# Design review: an antibody Fv against CutA

Target, the bacterial cation tolerance protein CutA: MTDTAIVVLCAVGGRDEASGIARALVERRLAACVQMTPIESWYRWDGAVQHETEAMLHIKTMRSRFAQLCETIESLHSYDVPEIVALPITDASPRYLEWVRQSVC

Starting heavy chain (HC) and light chain (LC), each numbered sequentially: VH: EVQLVQSGAEVKKPGSSVKVSCKASGYTLNRGKLSWVRQAPGQGLEWMGVIILTSGTTNYAQKFQGRVTITADESTSTAYMELSSLRSEDTAVYYCARYYKQGKIVDAYWGQGTLVTVSS VL: NFMLTQPHSVSESPGKTVTISCTRSSGSITDNYVQWYQQRPGSAPTTVIYEHDKRPSGVPDRFSGSIDSSSNSASLTISGLKTEDEADYYCQSQDIITAEYVFGGGTKLTVL

A model of the two together, with the target as the first chain:
């Protein structure tokens, strides 16, 4: 099976924490790029619907790095059940895809 | 009432091992993170390691890598810290500390501490 | 890992305000959250500040936390000092590269 590029979505409760996670992933070569967007979240937890203002990390990496990326995020993330969801990149421009691969090798 | 209750004081010989327990009272120990922190007499707090209770993943301070093992047993709501190859400088009070957060919901508790004395 | 440097001791009179500093040696104080713990003599630590400036339930609002990027430091401020505040205080943060938790050396607060 060929290693494939993925985007990983990870919600984080605060901007400082999100920035620290993003920096760690790039510095450890677990991600080529991490982008952050503000989000609002609604979810059921502890018997009620919760509403949070959070940050979403958009993490570009390779599927082969996902397990270690998850472990790293979990070690830094304050949430008990952090959102860490991988989506396959079905197509990317060839130069961008090669840059992603080289950045995490 | 939520508490972390640790096992009693121990006296150990150099070269032996100690296993300290930390039992959650009032909830199941299957969520959040649980750290072990020690404090030598008259000294500050020193972090030893953490277990992520949902996954069982551990991370140990470099100083203790190879000598410390942290485990948890969900069925008994008990975490353990085992420290091997004990030396006199391992004499300390050993604390467990639990942290849980999801959104705005936060729990942070410390156990009462367990004195381990290493002497010949 | 980075170090967190605290003054060894501070003292102040009842009713006054004290600030305990916590300076990070390398990297940014904003890299991850700073917690503060209180330890009274003979007792286990308890959390008085988490996530820079938040108080757990039951901690009086005279305890406050802050960070300052320009000095690369965190501060615990205790106003309206009471004799029961006499304790050791520790700051703590996490190294984002090693994932290790780092404690400051501790500050002994004396209320005179």
């Amino acid at each position: 099976m060929t290693d494939t590029a993925i985007v990983v979505l990870c919600a984080v409760g605060g901007r400082d924490e999100a920035s620290g996670i993003a920096r760690a992933l790039v510095e450890r070569r677990l991600a080529a790029c991490v982008q952050m967007t503000p989000i609002e979240s609604w979810y059921r937890w502890d018997g009620a619907v919760q509403h949070e203002t959070e940050a979403m990390l958009h993490i570009k990496t390779m599927r082969s790095r996902f397990a270690q990326l998850c472990e790293t995020i979990e070690s830094l993330h304050s949430y008990d059940v952090p959102e860490i969801v991988a989506l396959p990149i079905t197509d990317a421009s060839p130069r961008y895809l090669e840059w992603v691969r080289q950045s995490v090798c | 009432e939520v508490q972390l209750v640790q096992s009693g004081a121990e006296v150990k010989k150099p070269g032996s091992s100690v296993k300290v327990s930390c039992k959650a009272s009032g909830y199941t120990l299957n969520r959040g993170k649980l750290s072990w922190v020690r404090q030598a007499p008259g000294q500050g707090l020193e972090w030893m390691g953490v277990i992520i209770l949902t996954s069982g993943t551990t991370n140990y301070a470099q100083k203790f890598q190879g000598r410390v093992t942290i485990t948890a047993d969900e069925s008994t709501s008990t975490a353990y810290m085992e420290l091997s190859s004990l030396r006199s400088e391992d004499t300390a009070v050993y604390y467990c500390a639990r942290y849980y957060k999801q959104g705005k919901i936060v729990d942070a508790y410390w156990g009462q501490g367990t004195l381990v004395t290493v002497s010949s | 890992n980075f170090m967190l440097t605290q003054p060894h001791s501070v003292s102040e009179s009842p009713g006054k305000t004290v600030t305990i500093s916590c300076t990070r040696s390398s990297g940014s104080i904003t890299d991850n959250y700073v917690q503060w713990y209180q330890q009274r003599p003979g007792s286990a630590p308890t959390t008085v500040i988490y996530e820079h400036d938040k108080r757990p339930s039951g901690v009086p609002d005279r305890f406050s936390g802050s960070i300052d990027s320009s000095s690369n430091s965190a501060s615990l401020t205790i106003s309206g000092l009471k004799t029961e505040d006499e304790a050791d205080y520790y700051c703590q943060s996490q190294d984002i590269i090693t994932a290790e938790y780092v404690f400051g050396g501790g500050t002994k607060l004396t209320v005179l």

All structures and outcomes described here are a model's predictions, and none has been verified by measurement.

## The light-chain edge and the target's Asp80 loop

Against CutA, LC Asp31→Trp with LC His52→Thr makes for an essentially unchanged binder in the prediction. The tryptophan rests against target Arg23 in place of a salt bridge, and the threonine gives up a hydrogen bond to target Asp16. Neither polar contact seems indispensable, although the new packing may offset a loss. The starting sequence remains the working design.

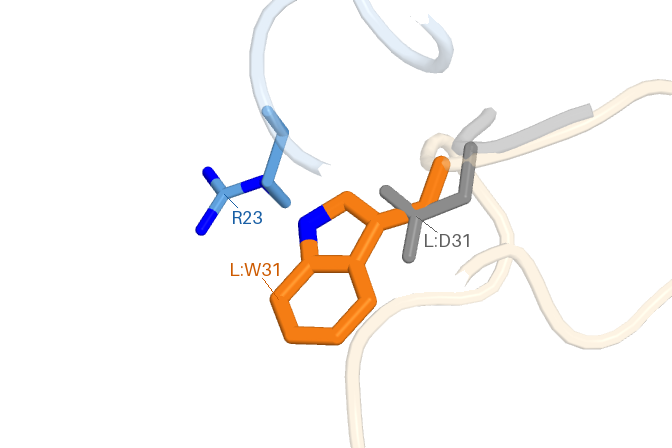
LC Asp31→Trp beside target Arg23, with the old side chain in gray, the new one in orange and the target in blue. These views use one predicted model apiece and draw its polar contacts as dashes; some don't hold up in repeat predictions, and the text doesn't count them.

Following HC Gly32→Tyr and HC Lys101→Ser, the modelled complex is far less stable. In the working design, both positions hydrogen-bond through their backbones to target Asp80, and the lysine lies along target Ser78 and Tyr79. The model cannot place the variant reliably, so there are no new contacts to interpret. Both swaps are dropped.

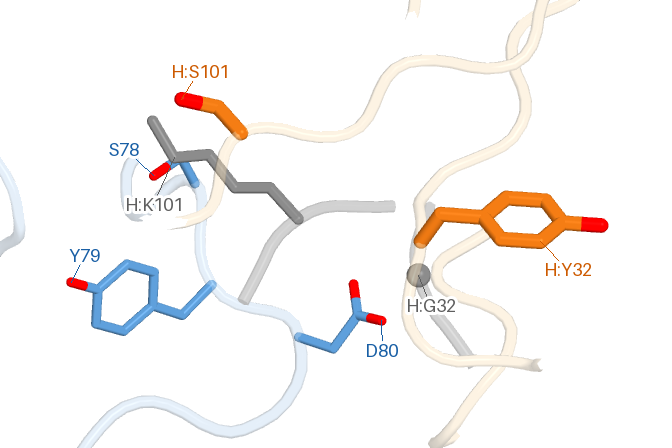
HC Lys101→Ser and HC Gly32→Tyr with target Ser78, Tyr79 and Asp80.

One would expect the HC Gly103→Tyr variant to bind more tightly than the working design. The glycine in CDR-H3 only grazes target Tyr43, Glu52 and Tyr79, whereas the tyrosine settles against them and reaches target Glu54. The ring probably fills open space beside an aromatic surface. Nearby, HC Ile105 gains contact with target Trp45, HC Tyr100 loses its hydrogen bond to that residue, and HC Gln102 loses its packing against target Trp45 and Tyr79. This becomes the working design.

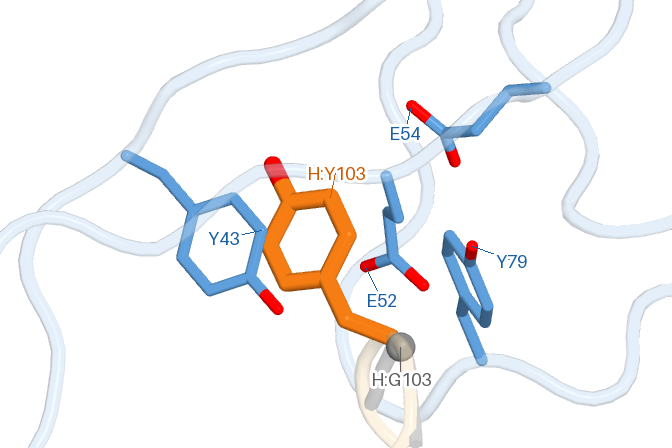
HC Gly103→Tyr among target Tyr43, Glu52, Glu54 and Tyr79.

The design with HC Thr54→Arg and HC Gln102→Ile probably binds less strongly, by the model's estimate. Where the threonine hardly reaches target Asp80, the arginine forms a salt bridge and also meets target Val81. The isoleucine, however, has no amide to reproduce the glutamine's hydrogen bonds to the backbone of those residues, and it only brushes target Tyr79. That loss may outweigh the salt bridge. Neither swap is kept.

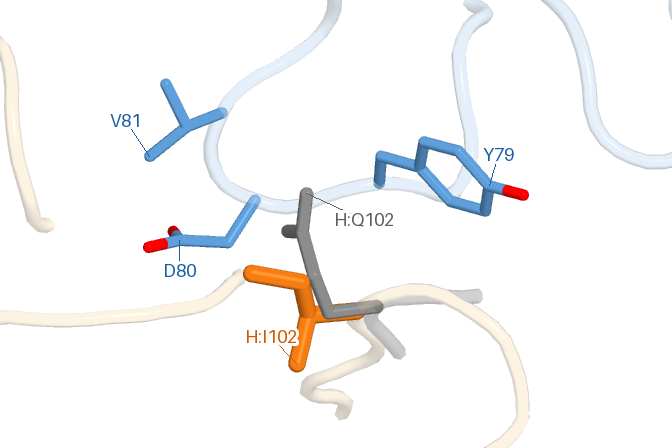
HC Gln102→Ile near target Tyr79, Asp80 and Val81.

Predicted binding after HC Arg31→Thr and LC Tyr33→Lys is on par with that of the working design. The shorter threonine largely leaves target Asp80, while the lysine replaces ring packing against target Glu17 with a salt bridge. HC Ile52 and HC Thr57 also pick up contacts with target Ser75 and Glu71, respectively. These effects may cancel or may each be small, and the working design stands.

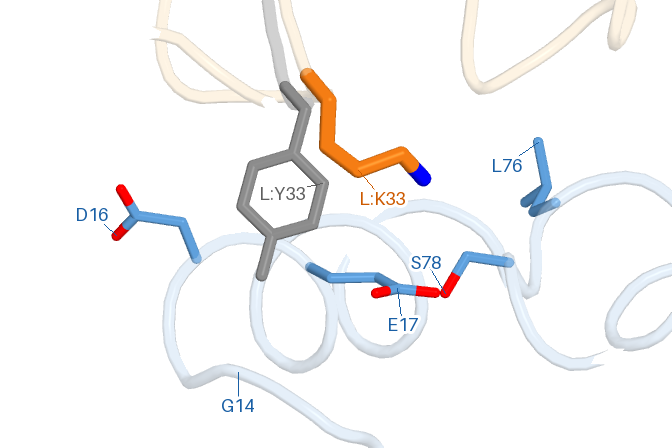
LC Tyr33→Lys with target Glu17 and nearby Gly14, Asp16, Leu76 and Ser78.

HC Gly32→Tyr on its own makes for a far worse predicted binder. The backbone hydrogen bond to target Asp80 disappears, and the ring offers only a glancing contact in return. This CDR-H1 position may lack room for a side chain, or need a backbone shape that glycine adopts most easily. The swap is discarded, and it could by itself account for the earlier result with HC Lys101→Ser.

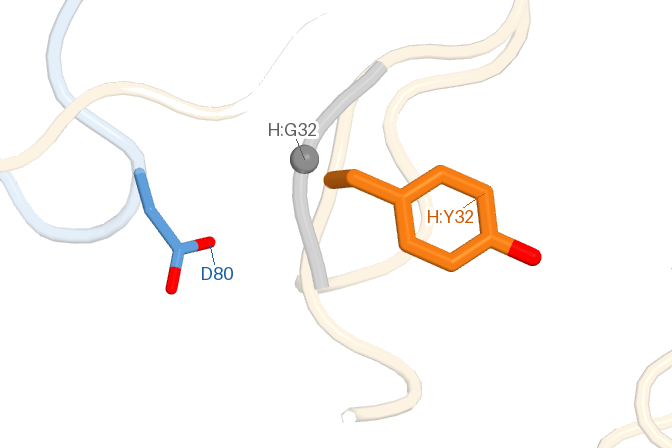
HC Gly32→Tyr next to target Asp80.

## Target Trp45 and the charged helix face

With HC Leu53→Arg and HC Ile105→Thr, the complex is computed to be more stable. HC residue 53 has no lasting target contact before or after. The threonine keeps the isoleucine's contact with target Trp45 and adds a hydrogen bond, a plausible fit for an indole that offers both a flat face and a polar NH. HC Gln102 returns to target Trp45, and HC Lys33 and HC Ile52 engage target Ser75. Meanwhile, HC Ile52 leaves target Glu74, and HC Tyr103 leaves target Glu52 and Glu54. The contacts point toward the threonine, but neither swap is tested alone. Both enter the working design.

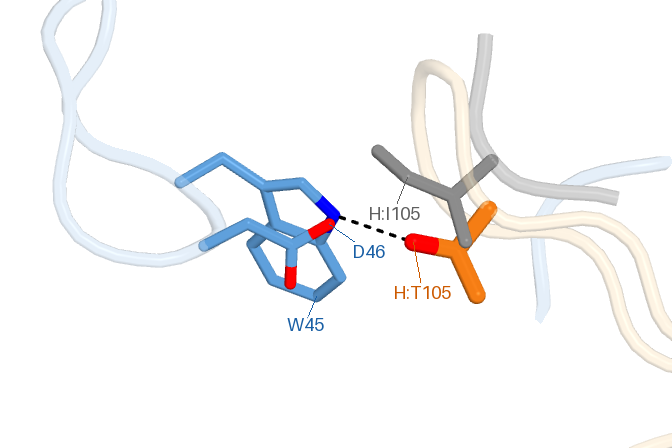
HC Ile105→Thr beside target Trp45 and Asp46.

One would expect LC Asp31→Ser with LC Tyr33→Glu to weaken binding relative to the working design. The serine loses the salt bridge to target Arg23, and the glutamate puts a negative charge where the ring used to meet target Glu17. Earlier designs tolerate losing that bridge and placing lysine at LC 33, so repulsion is a reasonable suspect, though serine also lacks tryptophan's compensating bulk. The pair is set aside.

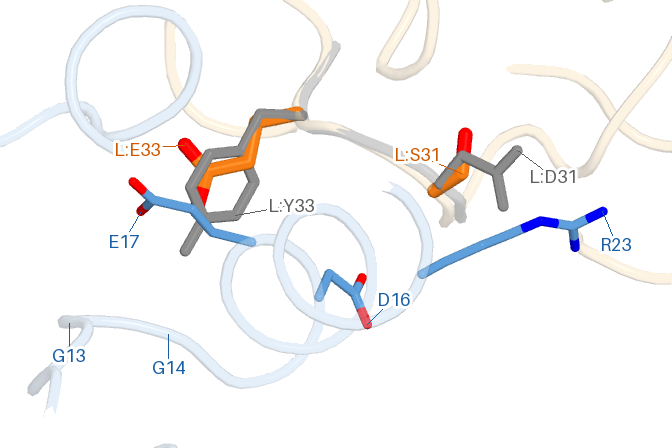
LC Tyr33→Glu and LC Asp31→Ser with target residues including Asp16, Glu17 and Arg23.

## The heavy-chain loops around target Glu74 to Val81

The variant carrying HC Thr54→Ile and HC Lys101→Thr is predicted to bind less strongly. The isoleucine trades a faint contact with target Asp80 for packing against target Glu74 and Val81. The new threonine preserves the lysine's contacts with target Ser78 and Tyr79 and its backbone bond to target Asp80. The contacts do not explain the decline, and neither swap is retained.

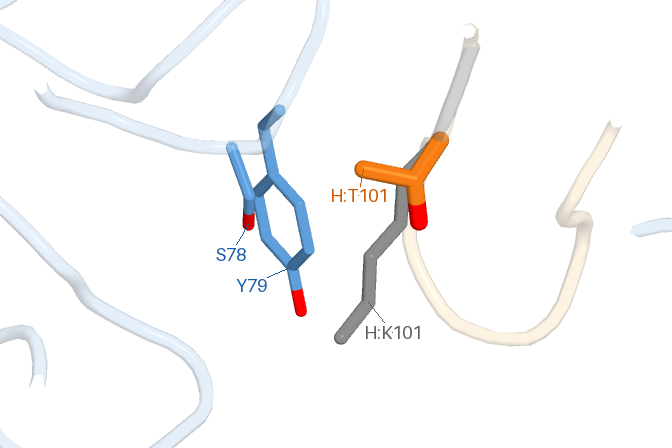
HC Lys101→Thr alongside target Ser78 and Tyr79.

Modelled binding after HC Gly32→Ile and HC Tyr100→Phe is far worse than that of the working design. Phenylalanine sits against target Asp80 as tyrosine does, but the isoleucine loses the backbone hydrogen bond to it. HC Lys33 also loses its bond to target Ser75, and a new salt bridge from HC Arg53 to target Glu74 does not rescue the design. Replacing the glycine is the likelier cause, given its behaviour with tyrosine. Both swaps are dropped.

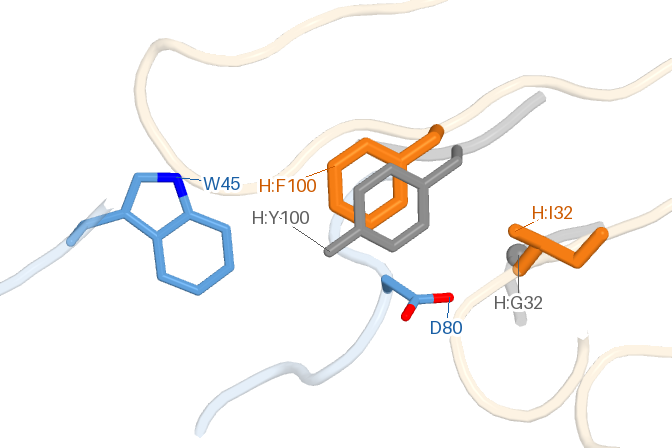
HC Tyr100→Phe and HC Gly32→Ile with target Trp45 and Asp80.

Against the target, HC Gly32→Asp with HC Ser55→Arg makes for a much poorer binder in the model. The arginine turns a marginal contact with target Glu74 into a salt bridge, and the aspartate keeps the backbone bond to target Asp80. Preserving that bond is therefore not enough. An acid near target Asp80 may be repelled, or any side chain at HC 32 may strain the loop. The working design is unchanged.

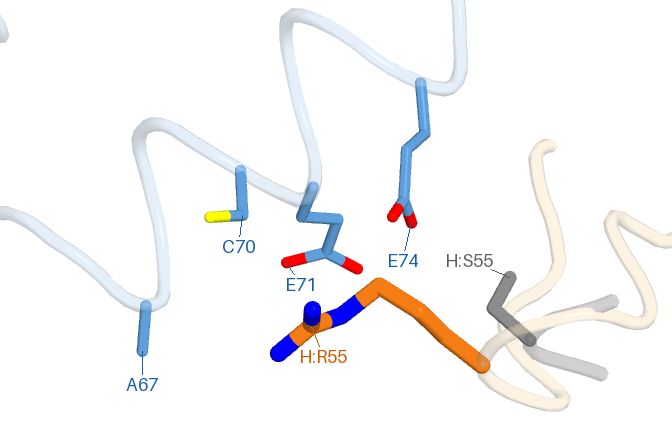
HC Ser55→Arg near target Ala67, Cys70, Glu71 and Glu74.

## CDR-H3 and CDR-L3

Following HC Gln102→Val and LC Gln94→Ile, the predicted complex is far less stable. The valine still touches target Trp45 but loses the packing against target Val81 and the bonds to the backbone of target Asp80 and Val81. The isoleucine forfeits a bond to the backbone of target Ser75 and scarcely meets target Leu76. Each swap removes an amide that pairs with the target's main chain, so either could contribute. Neither is kept.

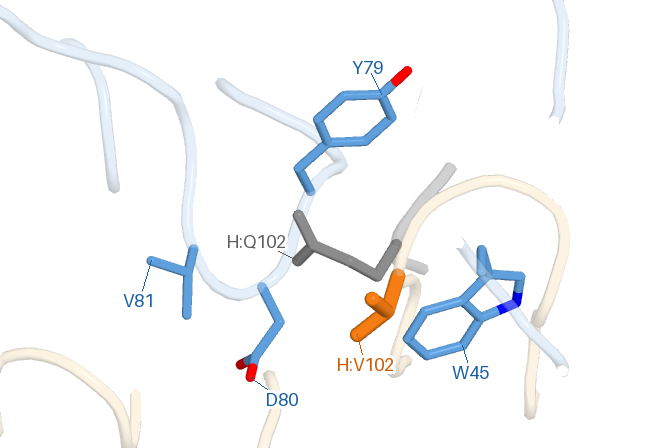
HC Gln102→Val with target Trp45, Tyr79, Asp80 and Val81.

One would expect HC Gln102→Phe alone to give weaker binding than the working design. The ring keeps contact with target Trp45 and Val81 and adds target Tyr79, but the hydrogen bonds to the target backbone are gone, and HC Tyr103 loses contact with target Trp45. Extra hydrophobic surface apparently cannot replace the amide, so the glutamine stays.

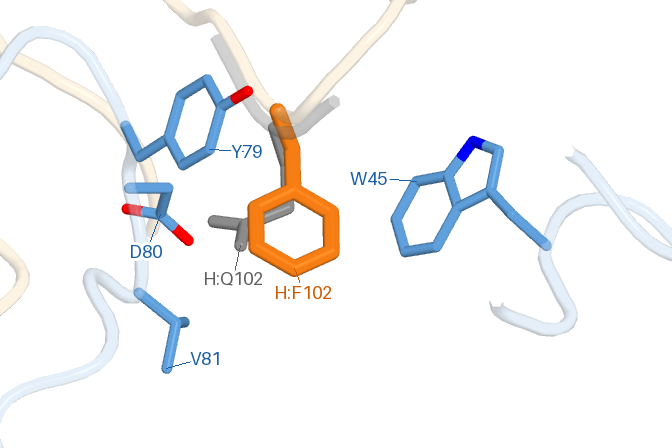
HC Gln102→Phe among target Trp45, Tyr79, Asp80 and Val81.

The design combining HC Gln102→Asn and LC Ile96→Ser probably binds far less strongly, according to the model. Asparagine retains an amide but is a carbon shorter, and it holds on to target Trp45 without bonding to target Asp80 or Val81. This suggests that reach matters as well as chemistry. The serine keeps the isoleucine's contact with target Gly20 but loses target Arg23 and Leu76. The two effects cannot be separated, and both swaps are discarded.

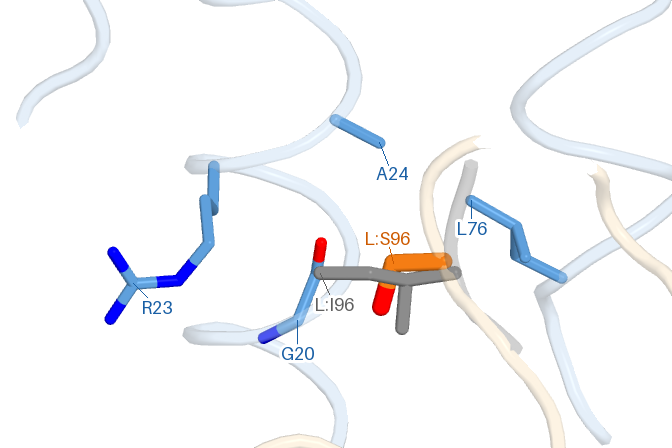
LC Ile96→Ser facing target Gly20, Arg23, Ala24 and Leu76.

Computed binding after HC Thr54→Lys and LC Ile97→Asn is worse than that of the working design. Like the threonine, the lysine only skims target Asp80, forming no salt bridge. The asparagine exchanges packing against target Glu27 for a backbone hydrogen bond to target Arg28. Lost nonpolar contact may be the cost, although every design that replaces HC Thr54 also fares worse. The pair is not carried forward.

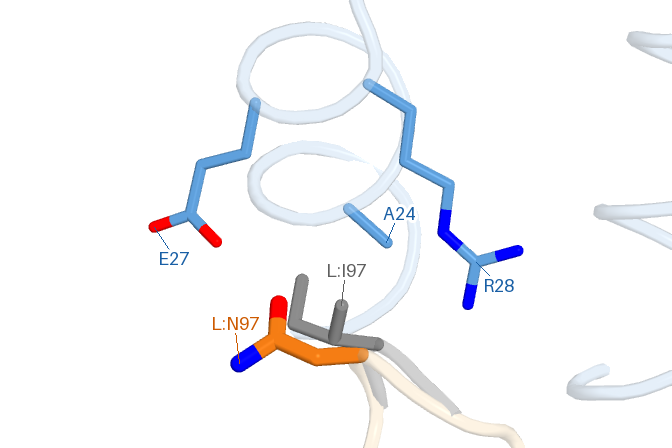
LC Ile97→Asn beside target Ala24, Glu27 and Arg28.

HC Asp107→Lys with LC Ala99→Leu makes for a better predicted binder. The alanine hardly reaches target Ser75 and Leu76, while the longer leucine fits against them, and HC Asn59 gains a hydrogen bond to target Ser75. HC residue 107 has no persistent target contact in either form, though its charge reversal could suit this acidic site from a distance. Improved packing is a plausible explanation, but the credit belongs to the pair. Both join the working design.

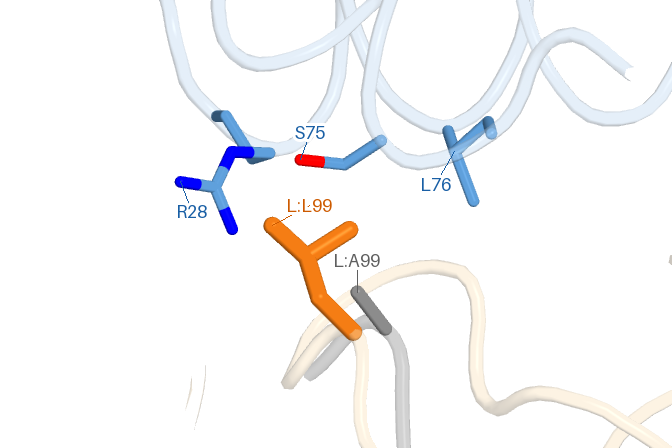
LC Ala99→Leu with target Arg28, Ser75 and Leu76.

Following HC Gln102→Leu, the modelled complex is far less stable. Leucine stays against target Trp45 but loses the packing against target Val81 and the hydrogen bonds to the backbone of target Asp80 and Val81. Because it is close to glutamine in size and is the only swap, the result strongly suggests that the amide matters. The swap is rejected.

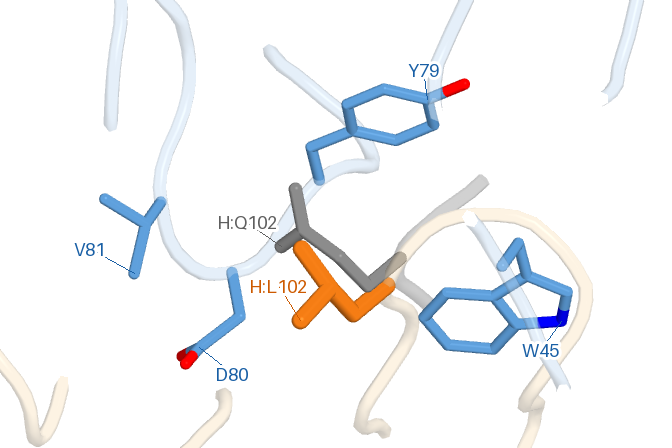
HC Gln102→Leu near target Trp45, Tyr79, Asp80 and Val81.

## The whole interface

The best design overall carries HC Leu53→Arg, HC Gly103→Tyr, HC Ile105→Thr, HC Asp107→Lys and LC Ala99→Leu. It is predicted to bind far better than the starting design, and its interface is modelled with confidence.

Final sequence: VH: EVQLVQSGAEVKKPGSSVKVSCKASGYTLNRGKLSWVRQAPGQGLEWMGVIIRTSGTTNYAQKFQGRVTITADESTSTAYMELSSLRSEDTAVYYCARYYKQYKTVKAYWGQGTLVTVSS VL: NFMLTQPHSVSESPGKTVTISCTRSSGSITDNYVQWYQQRPGSAPTTVIYEHDKRPSGVPDRFSGSIDSSSNSASLTISGLKTEDEADYYCQSQDIITLEYVFGGGTKLTVL

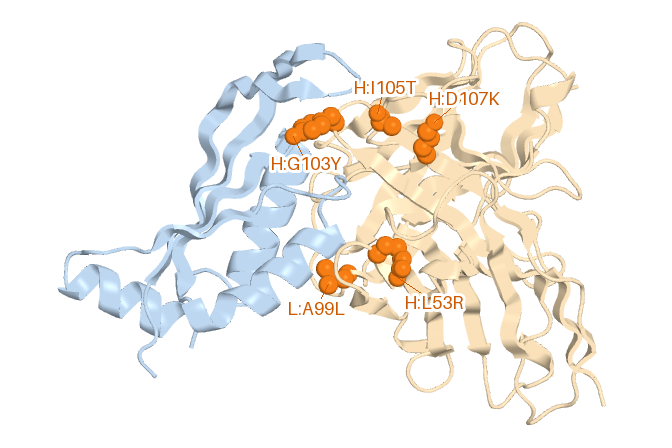
The final complex, with the target in pale blue, the binder in pale orange and the side chains that differ from the start as orange spheres.

The predictions favor a binder that holds the target's Asp80 loop through hydrogen bonds involving the main chain. That calls for glycine at HC 32 and a full-length glutamine at HC 102, both supported by single swaps. HC Lys101 pairs with the backbone of the same loop, and HC Lys33 bonds to the backbone at the end of the preceding helix.

Around that core, they favor an aromatic ring at HC 103 against target Tyr43, Trp45 and Tyr79. With less certainty, since the evidence comes from paired swaps, they favor a small hydrogen-bonding side chain at HC 105, threonine at HC 54, glutamine at LC 94, and branched hydrophobic residues at LC 96, 97 and 99 against the target's helices. LC 31, 33 and 52 appear more forgiving.

The changes to avoid, on these predictions, are a side chain at HC 32, a hydrophobic or shortened residue at HC 102, and probably an acid facing target Glu17. In these designs, new salt bridges do not make up for disturbing the grip on the target's Asp80 loop.